The target is a BON domain-containing protein from Curtobacterium.

Target sequence: MHRPLLTAHTVDTVTERWFTSAALDATGLIASLRIDEERIVLSGDTGCHAERTLALEIAEEVAGSGAVRNEITIRPLRVGADDTDGTVTARAAAALDALPGGDAITVTVLDHVATLHGVVPDVATRVASHAAVARTEGVHFVDNRVTVDDRPAL

Starting minibinder sequence: NPRDRVIRRYLFILSREDREGVERVLAFFEELRERLPSDGSLVLTMRISKDFFYNIIEIELEVPR

The two are predicted to dock like this:
């Protein structure tokens, strides 16, 4: 098994890969390289364990197994006074309405799980929709089923 | 004082589309890396994060603790 040298490009590649992932809110994530260490350090936060695991898997694919230290934390759950399914759905829908292209996406929240459906023209819109809903108060997990109309390469 | 260890900090905020600008900053980091003293007296750190509009790249040169 070979290991690529850890360079500035390794760090940039990790962050670019995070941003193209459909299942990851990458806006809170940081990748770091300290020259006297042989590892890339991941820090910041995600909304759930599944996203933290995915962020780690992406970084290991880029940097090599054992070349990553995972310091990502998971955002604490917040319980709002009015966290009915309808209220949380309305909050998530409002977050999508604030996005360019968000009108192509439908969200439903059930028991703090937000499910997204729609067809959008690019990966950036899918990523933004995931992030906006993931950070919505009362949403604890995002099941992102939004598809991109066509061209996966960016 | 945490700042006593950092002797230079560079912060670059570049449009997401500015790939040439990002490449120049990555090259700048590697140039600094090559010019570090071999005795380990100085350490270089890069941190990258991105949001929907920007690449945010921070480079720190510091005396290790």
């Amino acid at each position: 098994m070979h290991r690529p040298l850890l360079t500035a490009h390794t760090v940039d590649t990790v962050t670019e890969r995070w941003f193209t992932s459909a299942a990851l809110d990458a806006t809170g994530l940081i990748a770091s390289l300290r020259i006297d260490e042989e590892r890339i350090v991941l820090s910041g936060d995600t909304g759930c364990h599944a996203e933290r695991t995915l962020a780690l898997e992406i970084a290991e694919e880029v940097a090599g197994s054992g070349a990553v230290r995972n310091e990502i934390t998971i955002r604490p759950l917040r319980v709002g006074a009015d966290d009915t399914d309808g209220t949380v759905t309305a909050r998530a829908a409002a977050a999508l309405d604030a996005l360019p292209g968000g009108d192509a996406i439908t969200v439903t929240v059930l028991d703090h799980v937000a499910t997204l459906h729609g067809v959008v023209p690019d990966v950036a819109t899918r990523v933004a929709s995931h992030a906006a809903v993931a950070r919505t108060e009362g949403v604890h997990f995002v099941d992102n089923r939004v598809t991109v109309d066509d061209r996966p390469a960016l | 004082n945490p700042r006593d260890r950092v002797i230079r900090r560079y912060l670059f905020i570049l449009s997401r589309e500015d790939r040439e600008g990002v490449e120049r900053v990555l090259a700048f980091f590697e140039e600094l890396r090559e010019r570090l003293p071999s005795d380990g007296s100085l350490v270089l750190t890069m941190r990258i994060s991105k949001d929907f509009f920007y690449n945010i790249i921070e480079i720190e040169l510091e005396v290790p603790r």

None of these binders has been made or tested, so all structures and binding effects are predictions.

What happens when the starting binder takes L26->R/D51->A/P64->I? Predicted binding is greatly reduced, and the candidate cannot be placed reliably on the target. In the starting design, which remains the baseline, L26 on the binder's helix rests against target A8, H9 and D12, while binder D51 and P64 only graze the target. A long, charged arginine may fit poorly where leucine packs, but the three changes are not tested separately.

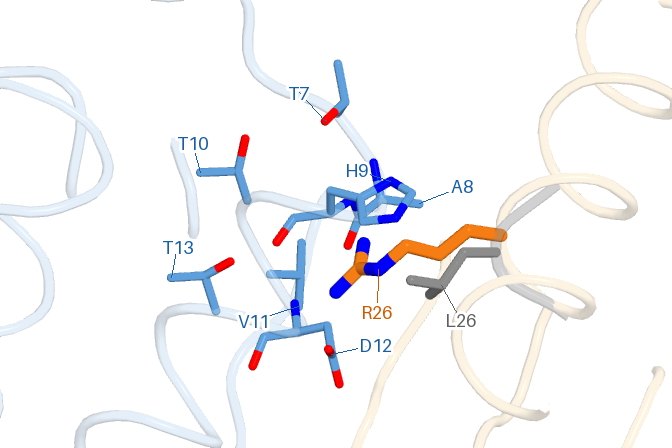
L26->R laid onto the baseline pose, with the old side chain in gray, the new one in orange and target residues, including A8, H9 and D12, in blue. The close-ups each come from a single predicted structure, whose polar contacts are dashed; the text counts only contacts that most of the models share.

How does R33->F/D51->N/P64->N fare? It ranks lower than the baseline. On the binder's helix, R33 lies against target I35 and donates a hydrogen bond to the backbone of target L6. Phenylalanine keeps the packing but has no side-chain donor. Since both new asparagines make only glancing contacts, the missing bond is a plausible cause.

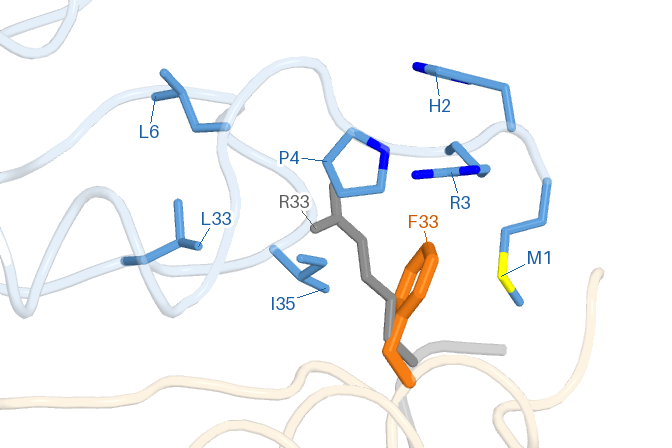
R33->F beside target L6, L33 and I35.

What does F29->W do on its own? Computed binding goes down sharply, leaving no dependable bound structure. F29 on the binder's helix fits against target A8 and I35. Tryptophan is also aromatic, so the result suggests that its larger ring system is the wrong size or shape for this nonpolar patch.

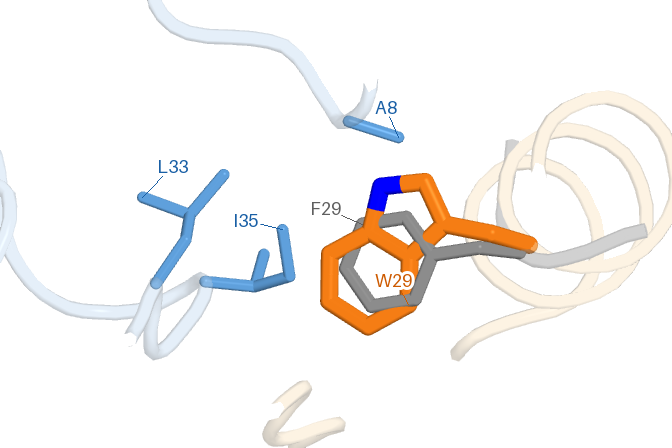
F29->W laid onto the baseline pose, with target A8, L33 and I35.

Where does A27->S/E34->D/M46->Q rank? It ranks higher and becomes the baseline. Binder helix positions 27 and 34 make no lasting contact before or after. On the binder's second strand, M46 packs against target A8 and pairs its backbone with target L33, whereas Q46 pairs with target A31, rests on D12 and T15, and hydrogen-bonds to D12.

The pairing thus slides by two residues: binder L42 takes over from L44 as the backbone partner of target I35, and L44 gains packing against target V11. Glutamine's amide may favor this register by suiting the polar surface around D12, although its effect is not isolated.

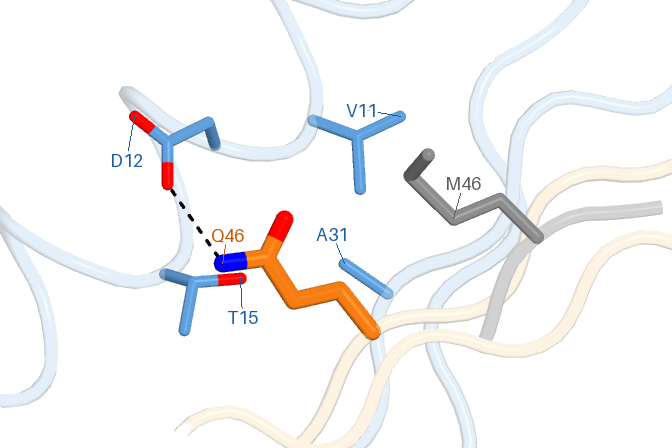
M46->Q, with the old binder laid onto the new pose, near target V11, D12, T15 and A31.

What follows from V22->D/E23->N/F52->Q? Predicted binding is much reduced, and no convincing complex emerges. In the baseline, binder helix residues V22 and E23 sit near target D12, and loop residue F52 lies against target F19, T27, V127 and A128. The candidate removes one negative charge near D12, introduces another and gives up the aromatic ring. Repulsion from the new aspartate is one possible explanation.

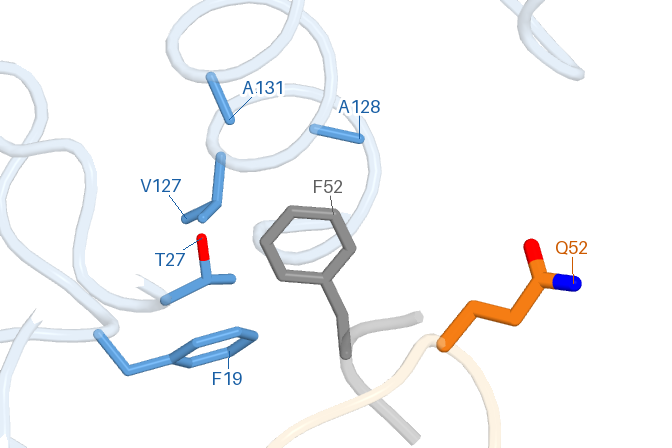
F52->Q laid onto the baseline pose, among target F19, T27, V127 and A128.

Does F53->R alter the picture? Predicted binding is essentially unchanged, and the baseline keeps F53. Neither side chain at this binder loop position holds a contact with the target, which may be why such different chemistries are tolerated.

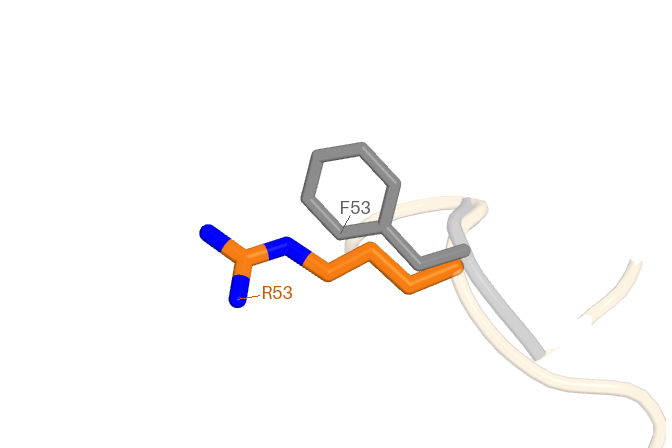
F53->R, with no target residue near enough to draw.

How does R16->N/R19->M/V22->I compare? Computed binding goes down. Binder loop residue R16 forms a salt bridge with target E16 and leans on F19, while binder helix residue R19 bridges to target D12 and E16. Their neutral replacements lose these bridges, and binder L36 also loses its packing against target I35. Position 22 only brushes D12 either way, so the loss of positive charge facing the acidic target helix is the likelier cause.

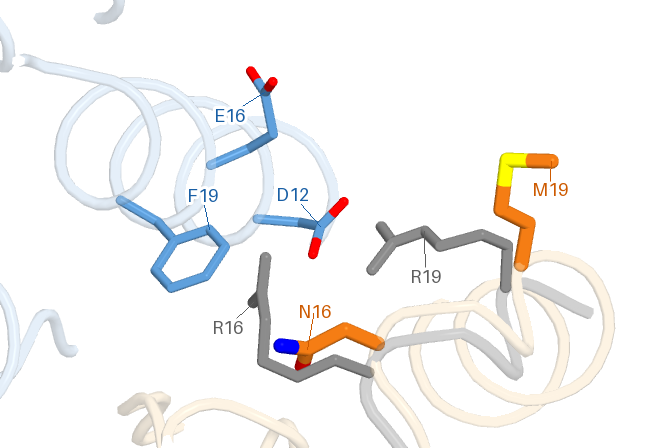
R16->N/R19->M opposite target D12, E16 and F19.

What is the effect of K50->S? It is predicted to be strongly deleterious, and the binder's placement becomes uncertain. In the baseline, this loop lysine makes only faint contact with target T27, so its contacts do not explain so large an effect.

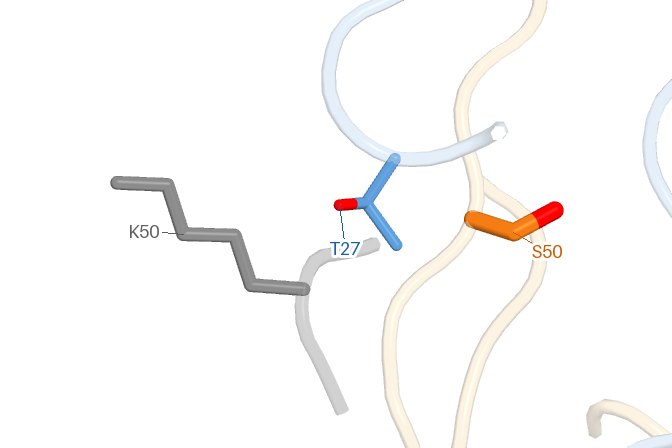
K50->S laid onto the baseline pose, near target T27.

And L26->V? This candidate ranks lower. Valine on the binder's helix still meets target A8 and H9 but no longer reaches D12, against which binder V22 now packs. Binder E30 also loses its packing with target T7 and its hydrogen bond to the A8 backbone, and binder L36 leaves target I35. Leucine's extra length appears to help seat the whole helix.

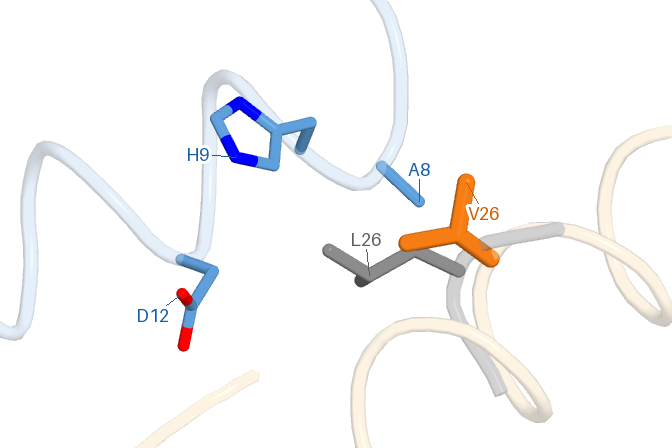
L26->V facing target A8, H9 and D12.

What comes of V43->L? The change is predicted to be about neutral and is not kept. Either side chain on the binder's second strand lies against target R34, suggesting some freedom in size here. Elsewhere, binder K50 approaches the like-charged target R135 and binder L36 loses contact with target I35, with no clear net effect.

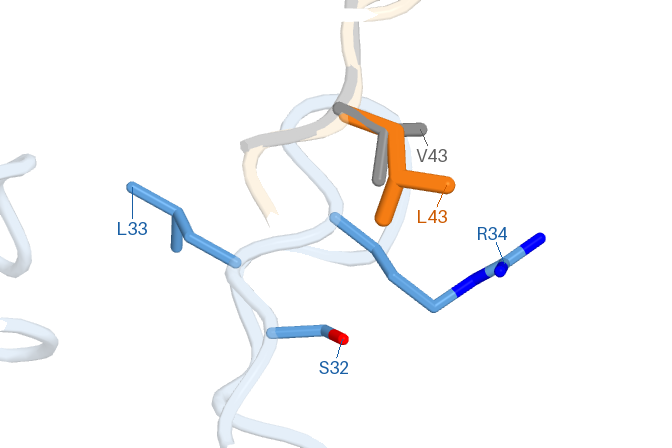
V43->L alongside target S32, L33 and R34.

How does the binder respond to L26->P/R33->W/Q46->L? Computed binding goes far down. Binder P26 retains only the contact with target A8, and W33 loses the hydrogen bond to target L6. Binder L46 cannot hydrogen-bond to target D12 and instead packs against A8 and V11, with the strand back in its starting register. Binder R19 loses its salt bridges as well.

Both methionine and leucine at position 46 accompany the earlier register, supporting the idea that a polar residue favors the shifted one. Proline can also distort a helix, however, so the blame cannot be assigned to one change.

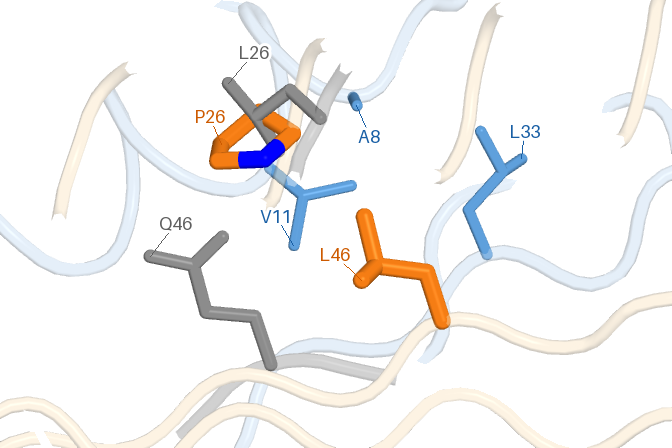
L26->P/Q46->L, with the old binder laid onto the new pose, near target A8, V11 and L33.

What does F52->G bring? Predicted binding is improved, and this candidate becomes the baseline. The binder loop gives up its ring's packing against target F19, T27, V127 and A128, and glycine only skims F19 and A124. In exchange, neighboring binder F53 settles against target A124. Glycine's small size and backbone freedom may let the loop sit more comfortably.

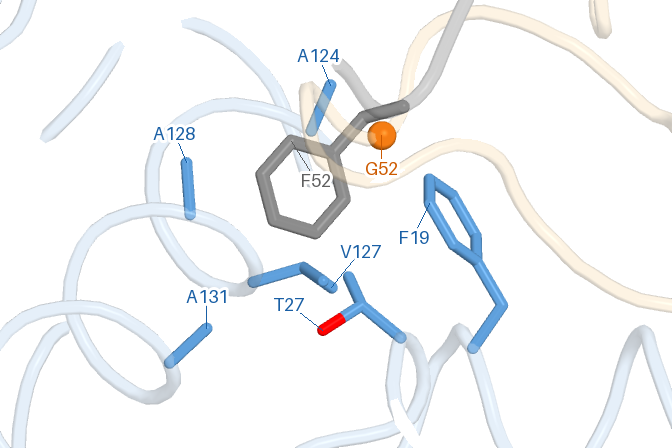
F52->G with target F19, T27, A124, V127 and A128.

How about S49->I? It ranks lower than the baseline. Serine and isoleucine at this binder loop position both make marginal contact with target T27, so the interface offers no clear explanation. A bulky, branched side chain may suit the loop's own shape less well.

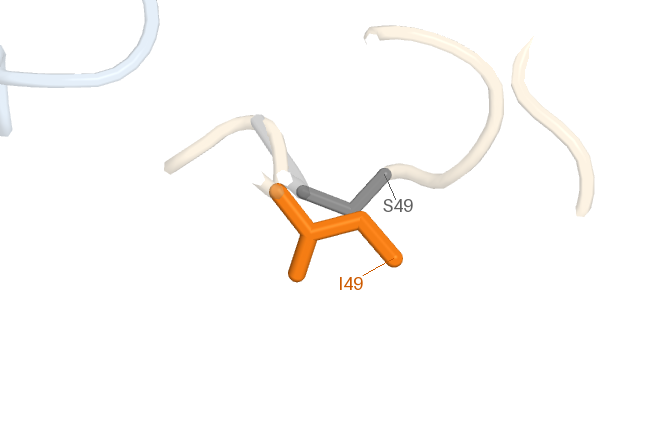
S49->I, with no target residue within drawing distance.

Where does V22->T/F28->L/F53->R land? Computed binding goes up, and all three changes enter the baseline. On the binder's helix, position 22 still just grazes target D12 and position 28 has no stable contact. In the loop, R53 keeps the packing against target A124 while adding a salt bridge to D122 and a hydrogen bond to T125. Binder E23 also ceases to crowd the like-charged target D12, although binder R19 loses packing against target E16.

The arginine's new bonds are an appealing explanation, but the other changes may contribute. F53->R alone is about neutral beside F52, which suggests that G52 helps bring it within reach of these partners.

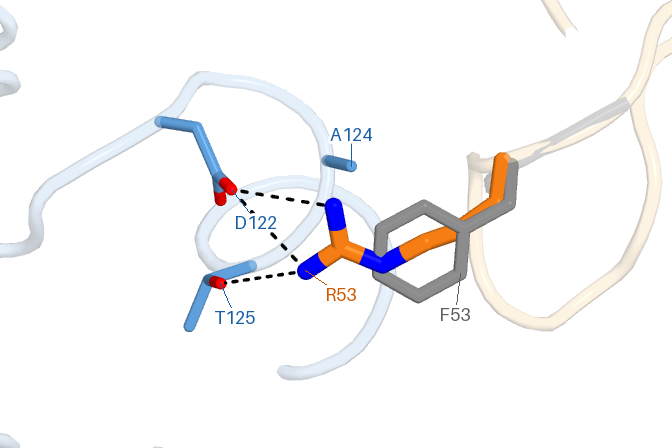
F53->R next to target D122, A124 and T125.

What happens with I48->K/K50->I/D51->E? Predicted binding is reduced. On the binder's second strand, K48 preserves the contact with target F19 and adds a hydrogen bond to T15 and a salt bridge to E16. In the loop, I50 removes a positive charge near target R135, and E51 scarcely meets the target. Apart from binder L36 slipping off target I35, the contacts look favorable and do not account for the result. Losing K50 may matter, as it does in K50->S.

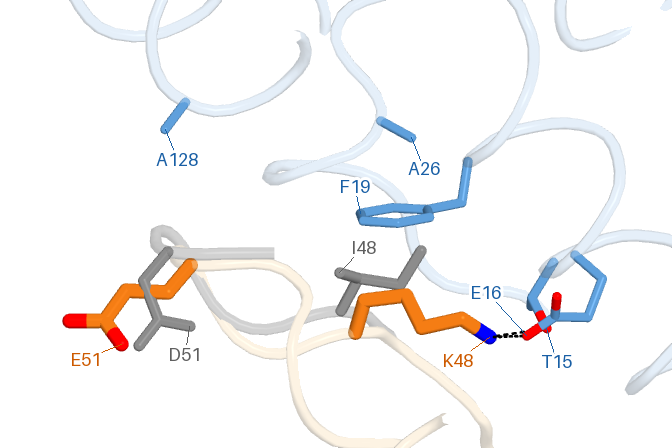
I48->K/D51->E with target T15, E16, F19, A26 and A128.

How does Q46->H/S49->N/K50->E rank? It ranks lower. Binder H46 keeps the backbone pairing with target A31 and the hydrogen bond to T15, and it packs against V11, but it loses glutamine's bond to D12. Loop residues N49 and E50 touch the target only lightly. Binder E23 again lies near target D12, and binder L36 parts from target I35. The lost bond may contribute, though positions 49 and 50 are each sensitive to a single change too.

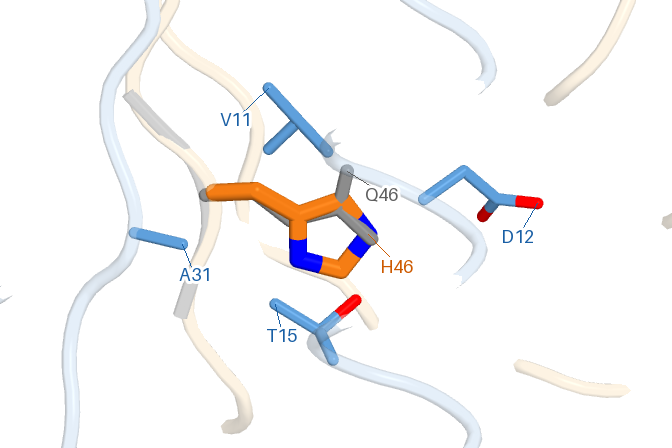
Q46->H among target V11, D12, T15 and A31.

What does R47->I do? It is predicted to be deleterious, so the baseline keeps R47. Both side chains on the binder's second strand rest against target I30, and the only contact lost is between binder L36 and target I35. That contact also disappears with the neutral V43->L, so it is a weak explanation.

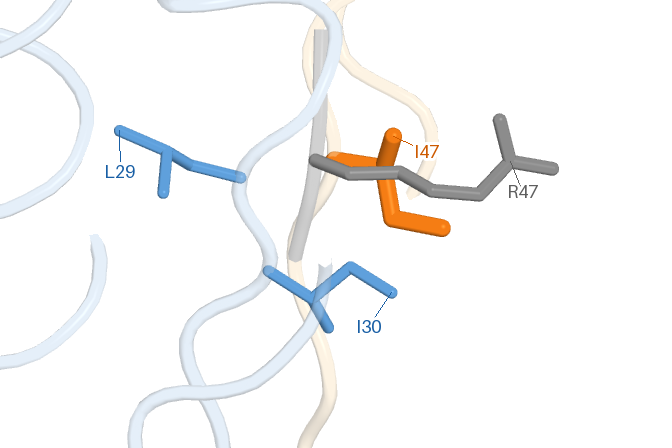
R47->I beside target L29 and I30.

The best design carries V22->T/A27->S/F28->L/E34->D/M46->Q/F52->G/F53->R. It ranks far higher than the starting binder, and its interface is predicted with confidence.

Its sequence is: NPRDRVIRRYLFILSREDREGTERVLSLFEELRDRLPSDGSLVLTQRISKDGRYNIIEIELEVPR

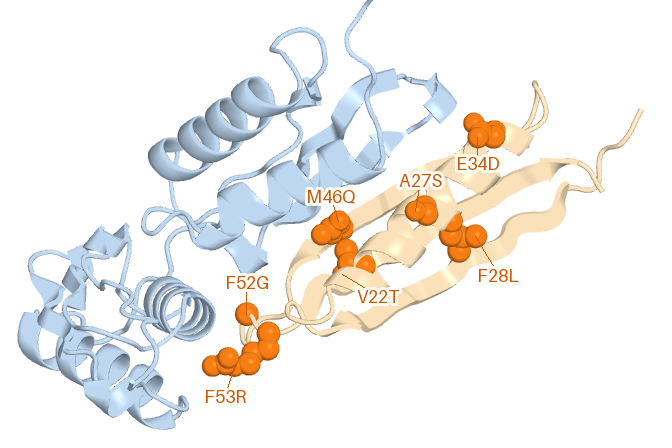
The whole final complex, with the target in pale blue, the binder in pale orange and the side chains that differ from the start as orange spheres.

Against this target, the predictions favor a binder strand whose L42, L44 and Q46 pair backbone to backbone with target I35, L33 and A31. The leucines add nonpolar packing, while glutamine's amide bonds to target D12 and T15. Along the binder's helix, they favor leucine at 26 and phenylalanine at 29 around target A8, with E30 and R33 bonding to the target backbone at A8 and L6. They also favor arginines facing the target's acidic residues: binder R16 at E16, R19 at D12 and, following a glycine at 52, R53 at D122.

The predictions argue against shortening binder L26, enlarging F29, putting isoleucine at 47 or 49, or replacing K50, even though its role is unexplained. With less certainty, because the changes come in groups, they also discourage removing the arginines at 16, 19 and 33 or returning position 46 to a nonpolar side chain.